# Substitutions in a nanobody designed against a Nudix hydrolase domain-containing protein

Target, a Nudix hydrolase domain-containing protein: MSTAERPHSVSVAGVIVDDAGRALLIQRRDNGQWEPPGGVLEPAETIPDALQREVLEETGMKIALPATLTGVYKNMTGLIVSLVFRCEAVDGSPTTGEETYALRWATREEVTQLADEAYAVRVLDALDAASPPAVRAHDGVRLV

Starting nanobody, numbered sequentially: EVQLVESGGGLVQAGGSLRLSCVASGITISDQTLAWYRQPPGNERDWVATIRPRSTDYADSVKGRFTVSRDNAKNTLYLQMNSLEPEDTATYYCWDQRRKIWGQGTLVTVSS

Structure prediction before any mutation:
């Protein structure tokens, strides 16, 4: 039998892109980090359901489904695999959720200023509508 | 081996100021993401401030009162704390986000 290993956590995130090509970012309360809205995929959810739920909870926005997968990102130190989607809003105005300090429509340049490379790149991949989807690994700050 | 060593903590009256230092070794702090956290007595560690290569962020409770900065020549991260309140009493920790390394902490006590 296998030795006990810590399982990977799976997260989903949606990069909502507006007509001006800006991405909606959230700022986390617990560490101040800017990232696309998202969170942990729960055992009872499909991926589209989790994506819709997390985006709605964190931003107040509803998104069109299906959304397009633009990348998969593994945090090598946190044992997290993140599935990131390019999204289009269909309803709602941005409002903060319980775990967010702030929301911001960020231009491509602002994304690189606000976030470390590991988190910025997934937003840029989505802004580029990456196809085929990117597959990248990072250490929480930089790509590896 | 990366090490982070905090100093500058102490006892200060409410309304006062204090500057904490975090001296790094084993890394050059330019272009690193570093943060300050604090642990009030009997509580969990709370995020205070983060410095990134091109940005800084602060917890709401310290905005306008605290400033994070770095001195590359001294390889040192600073936290300038102004208008201190008793609620700022905590052990303050320096954090290297990439390597997930904590310093030993420095105690700040703010008396009323």
């Amino acid at each position: 039998m296998s030795t006990a290993e810590r399982p990977h956590s799976v997260s989903v995130a949606g990069v909502i892109v507006d007509d001006a090509g800006r991405a909606l970012l959230i700022q986390r309360r617990d560490n101040g980090q800017w990232e696309p809205p998202g969170g942990v995929l729960e055992p009872a959810e499909t991926i589209p359901d989790a994506l819709q739920r997390e985006v709605l909870e964190e931003t107040g926005m509803k998104i069109a489904l299906p959304a397009t997968l633009t990348g998969v990102y593994k945090n090598m130190t946190g044992l997290i695999v993140s599935l990131v989607f390019r999204c289009e809003a269909v309803d709602g105005s941005p409002t903060t959720g319980e775990e967010t300090y702030a929301l911001r429509w960020a231009t491509r340049e602002e994304v690189t200023q606000l976030a470390d490379e590991a988190y910025a790149v997934r937003v840029l991949d989505a802004l580029d509508a990456a196809s085929p989807p990117a597959v990248r690994a990072h250490d929480g700050v930089r790509l590896v | 081996e990366v090490q982070l060593v905090e100093s500058g903590g102490g006892l200060v009256q409410a309304g006062g100021s204090l500057r904490l230092s975090c001296v790094a070794s084993g890394i050059t702090i330019s272009d690193q993401t570093l943060a300050w956290y604090r642990q009030p007595p009997g509580n969990e560690r709370d995020w205070v401030a983060t410095i990134r290569p091109r940005s800084t962020d602060y917890a709401d409770s310290v905005k306008g009162r605290f400033t994070v900065s770095r001195d590359n020549a001294k390889n040192t991260l600073y936290l300038q704390m102004n208008s201190l309140e008793p609620e700022d009493t905590a052990t303050y920790y320096c954090w290297d986000q990439r390597r997930k390394i904590w310093g030993q902490g420095t105690l700040v006590t703010v008396s009323s």

All structures and outcomes described here are computed predictions, and no binding was measured.

## 1. Ser55 to Asn

This CDR2 substitution is predicted to stabilize the complex. The binder's Ser55 hydrogen bonds to the backbone of target Gln113, whereas Asn bonds to the backbone of Leu114 and rests against that residue. The longer amide probably fits this helical stretch better. Asn55 is carried forward.

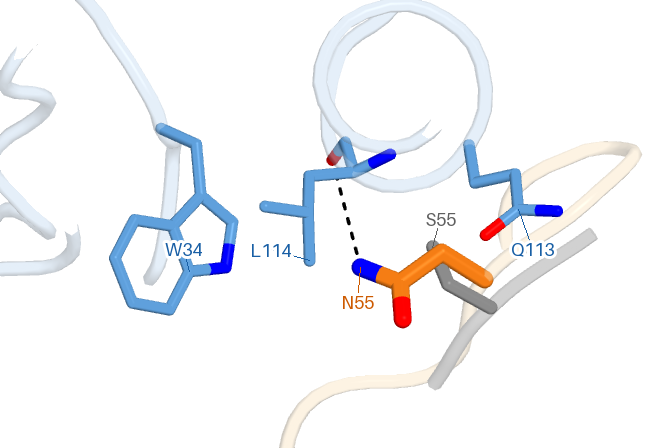
Ser55 to Asn beside target Trp34, Gln113 and Leu114, with the old side chain gray, the new one orange and target residues blue. In every panel, a dashed line is a polar contact in that particular model; a bond that most other predictions lack is treated as absent in the text.

## 2. Gln32 to Glu

The model suggests that this CDR1 substitution tightens binding relative to the best design so far. Gln32 has no lasting contact, while Glu grazes target Arg142, so charge attraction may help. Binder Lys100 also settles against target Thr77. Glu32 is retained.

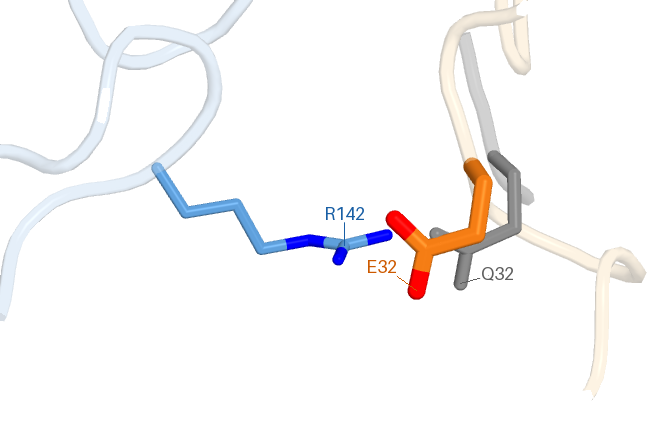
Gln32 to Glu beside target Arg142.

## 3. Arg52 to Thr and Arg98 to Lys

In brief, the prediction for this pair is much worse. In CDR2, Arg52 forms a salt bridge with target Asp116 and a hydrogen bond to the Gly32 backbone. In CDR3, Arg98 pairs with target Asp139 and lies against Val141. The mutant cannot be placed reliably, and the loss cannot be assigned to either substitution.

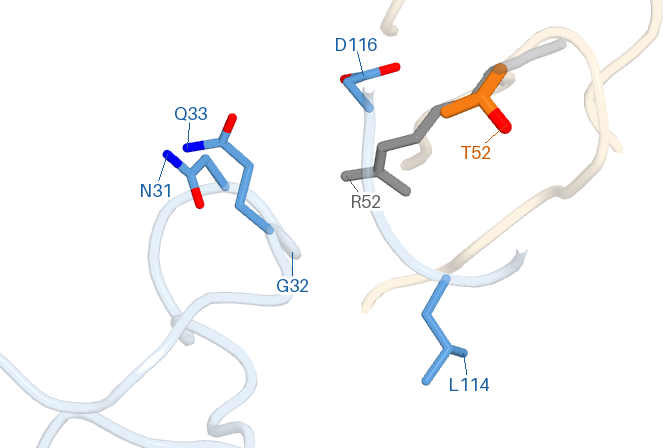
Arg52 to Thr, overlaid on the earlier pose, near target Gly32 and Asp116.

## 4. Arg98 to Phe

One would expect this mutant to bind far more weakly than the best design so far. No dependable pose emerges. Phe would remove Arg98's possible repulsion with target Arg142, but also its salt bridge with Asp139, which appears to matter more.

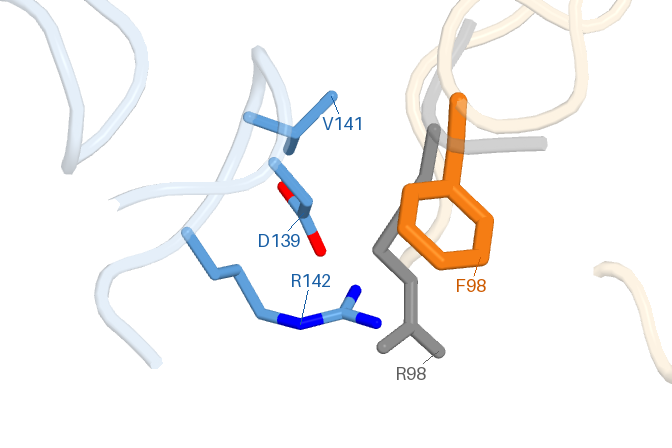
Arg98 to Phe near target Asp139, Val141 and Arg142.

## 5. Ala59 to Ile

This CDR2 mutant shows essentially unchanged predicted binding. Ala59 only brushes target Tyr101, whereas Ile packs against it. Binder Asp60 gains a hydrogen bond to that tyrosine, but binder Trp47 loses contact with it, so the changes may cancel. Ala59 stays.

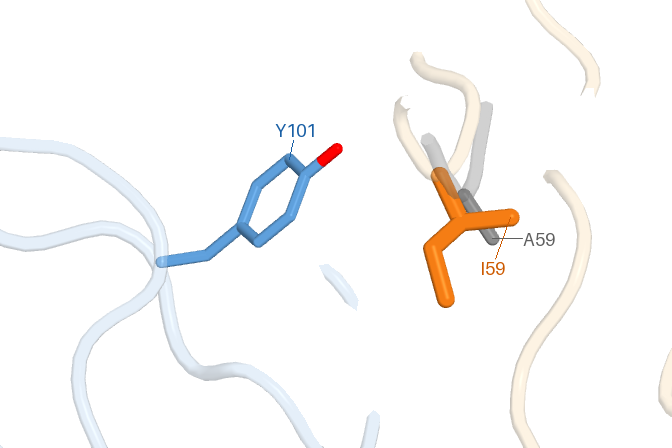
Ala59 to Ile beside target Tyr101.

## 6. Gln97 to Ile and Arg98 to Thr

Together, these CDR3 substitutions destabilize the modeled complex. Gln97 hydrogen bonds to target Gln33, Asp116 and the Gly140 backbone, while Ile merely grazes Val141. Thr98 touches target Asp139 but cannot form a salt bridge. New bonds from binder Tyr37 and Thr50 to the backbone of target Asp30 and Asn31 apparently fail to compensate, and the pair is dropped.

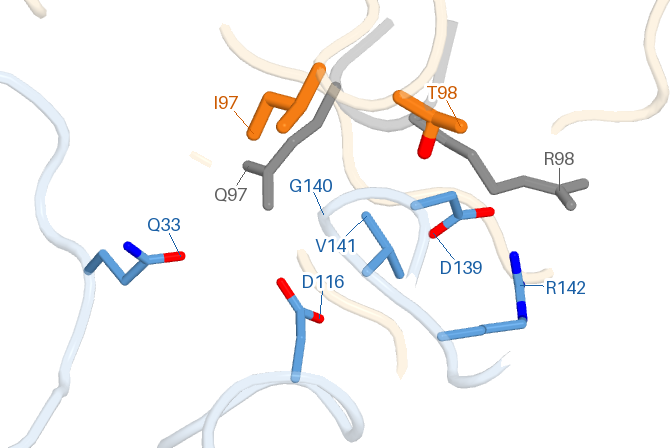
Gln97 to Ile and Arg98 to Thr near target Gln33, Asp116, Asp139 and Val141.

## 7. Arg52 to Gln

The model suggests that this substitution greatly loosens binding. The nanobody adopts a different pose, with Gln52 against target Glu117. Arg52's links to target Asp116 and Gly32 are gone, and they may be what anchors CDR2 in this sequence context. The mutant is set aside.

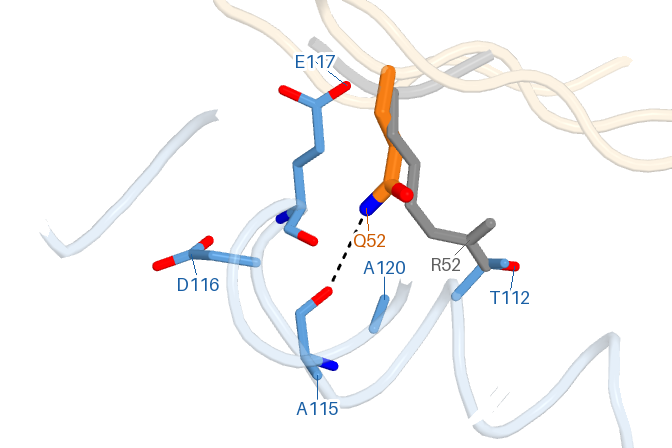
Arg52 to Gln near target Asp116 and Glu117, with the old binder overlaid on the new pose.

## 8. Arg54 to Gly and Gln97 to Arg

The computed verdict on this pair is far worse. Gly54, in CDR2, gives up packing on target Gln113. Arg97 gains a salt bridge with target Asp116 and a bond to the Asn31 backbone, but loses the bond to Gly140. Binder Asn55 and Asp57 also lose their hydrogen bonds. A new salt bridge thus guarantees little, although the two substitutions' effects cannot be separated.

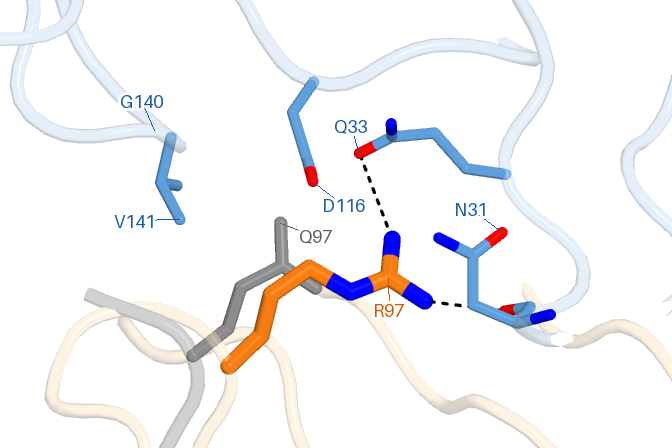
Gln97 to Arg near target Asn31, Gln33, Asp116 and Gly140.

## 9. Asp57 to Thr

This CDR2 mutant is expected to bind about as tightly as the best design so far. Asp57's hydrogen bond to target Gln27 gives way to light contacts with Gln27, Asn31, Gly32 and Trp34. Binder Tyr37, Thr50 and Arg52 gain bonds to the backbone of target Asp30 or Asn31, while binder Gln97 loses its bond to target Gln33. The trade seems even, and Asp57 stays for now.

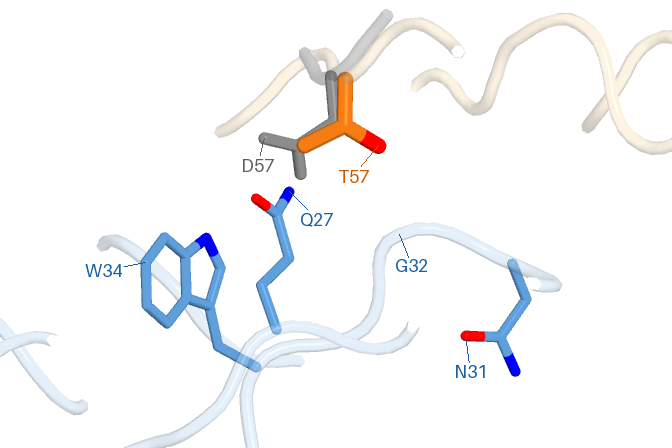
Asp57 to Thr near target Gln27, Asn31, Gly32 and Trp34.

## 10. Asp31 to His

This CDR1 mutant shows similar predicted binding. Both residues hydrogen bond to target Arg142 through their own backbone, which probably explains the tolerance. Binder Arg52 loses some packing on target Asp116, at little apparent cost. His31 is not adopted.

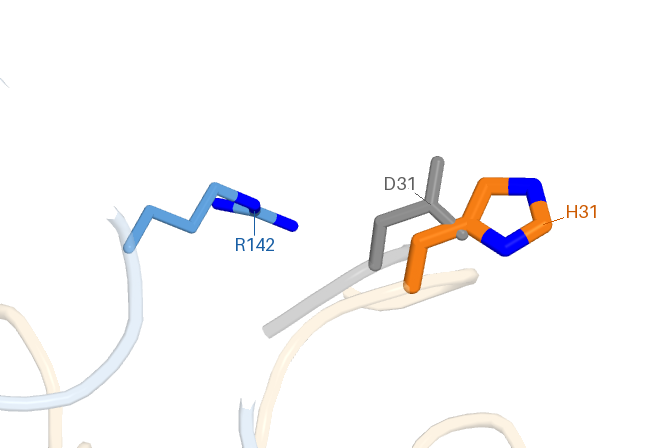
Asp31 to His beside target Arg142.

## 11. Asp57 to Phe

This substitution is predicted to destabilize the complex severely, and no credible pose is found. Losing the bond to target Gln27 is unlikely to be the whole cause, since Thr loses it too. More plausibly, the ring is too bulky for the space beside target Gly32 and Trp34.

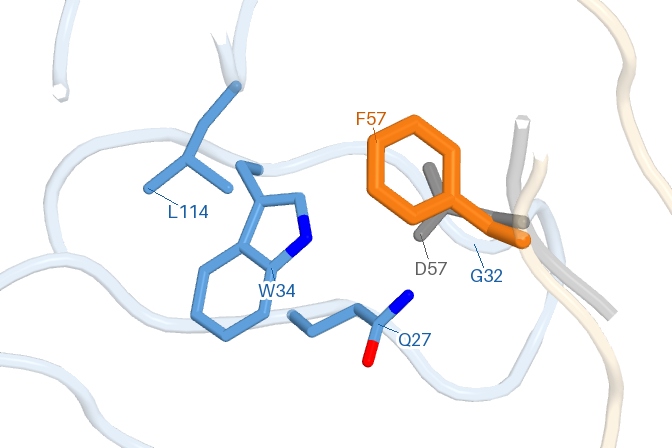
Asp57 to Phe near target Gln27, Gly32, Trp34 and Leu114.

## 12. Asn55 to Asp

The model suggests that this substitution loosens binding sharply, leaving the pose uncertain. Asn55 bonds to the backbone of target Leu114. Asp is similar in size, but is charged and cannot donate a side-chain hydrogen bond. Since Ser also works here, the site probably favors a neutral donor.

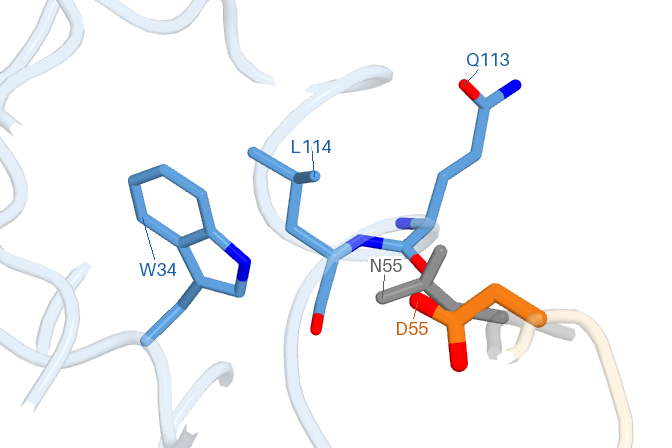
Asn55 to Asp, overlaid on the earlier pose, near target Trp34, Gln113 and Leu114.

## 13. Arg54 to Glu and Gln97 to Arg

Put simply, the prediction is much worse. Without a reliable pose, neither Arg54's packing on target Gln113 nor Gln97's hydrogen bonds have a clear replacement. Both mutants carrying Arg97 fare badly, but both also lack Arg54, so either position could be responsible.

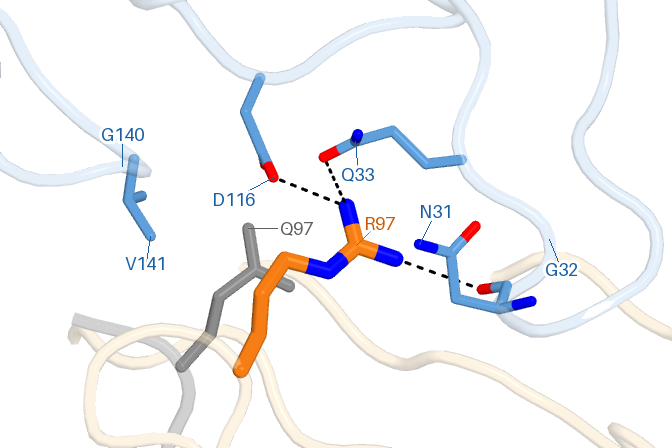
Gln97 to Arg near target Gln33, Asp116, Gly140 and Val141.

## 14. Asn55 to Phe and Asp57 to Phe

One would expect this mutant to bind far more weakly, and its position on the target is unresolved. The rings replace side chains that hydrogen bond to target Leu114 and Gln27. Phe57 alone already causes a large predicted loss, so the effect of Phe55 remains unknown.

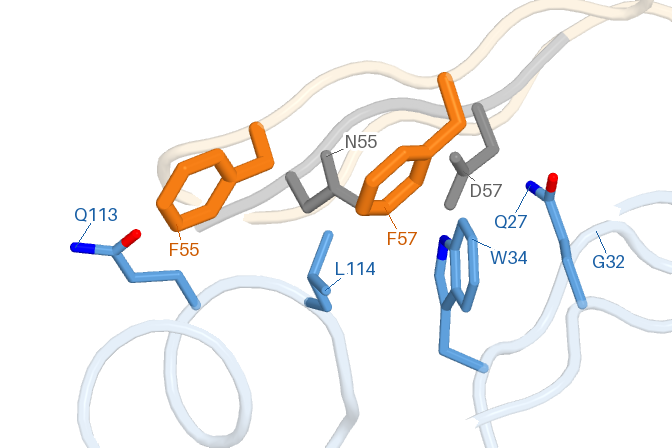
Asn55 to Phe and Asp57 to Phe near target Gln27, Trp34 and Leu114.

## 15. Arg52 to Gln and Asp57 to Thr

This mutant shows better predicted binding and is carried forward. Gln52 replaces the salt bridge to target Asp116 with a hydrogen bond, while Thr57 leaves target Gln27 and takes over Arg52's bond to the Gly32 backbone. Binder Tyr37 and Thr50 gain bonds to the backbone of target Asp30 and Asn31, although binder Gln97 loses its bond to target Asp116.

Separately, Gln52 is strongly unfavorable and Thr57 neutral, so the gain belongs to the combination. Thr57 may supply the anchor that Gln52 lacks. Exchanging both residues also preserves the net charge of CDR2.

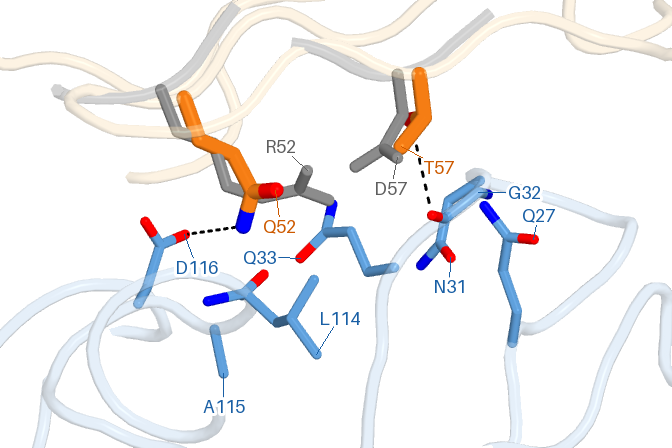
Arg52 to Gln and Asp57 to Thr near target Gln27, Gly32 and Asp116.

## What the target favors

The best design overall carries Glu32, Gln52, Asn55 and Thr57. It is predicted to bind far better than the starting nanobody, with moderate confidence in the interface.

Final nanobody: EVQLVESGGGLVQAGGSLRLSCVASGITISDETLAWYRQPPGNERDWVATIQPRNTTYADSVKGRFTVSRDNAKNTLYLQMNSLEPEDTATYYCWDQRRKIWGQGTLVTVSS

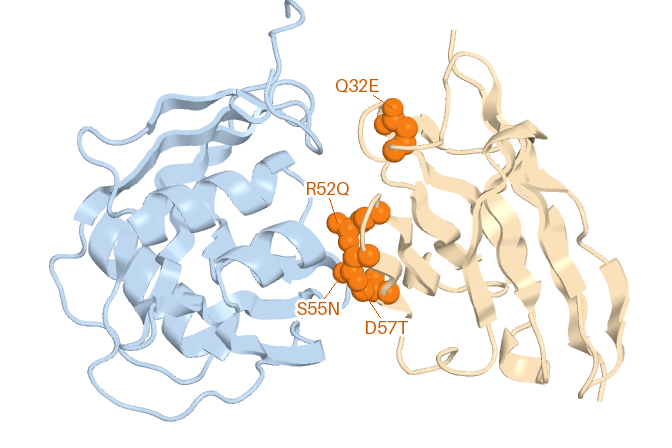
The final complex, with the target pale blue, the binder pale orange and side chains that differ from the start as orange spheres.

The predictions favor compact, polar side chains in CDR2: Asn55 against the backbone of target Leu114, and Thr57 against target Gly32, combined with Gln52 at target Asp116. Binder Thr33 also bonds to that aspartate. Binder Tyr37, Trp47 and Thr50 hold the target backbone at Asp30 and Asn31, although these positions are untested.

Charge pairing is favored at the target's C-terminal loop, where binder Arg98 meets Asp139 and binder Glu32 forms a salt bridge with Arg142 in the final model. Binder Gln97, bonded to target Gln33 and Gly140, and binder Arg54, resting on target Gln113, seem worth keeping, though neither is varied alone. Binder positions 31 and 59 tolerate His and Ile, respectively, without gain.

The predictions disfavor Phe at binder positions 57 and 98, Asp at 55, and replacing Arg52 while Asp57 remains.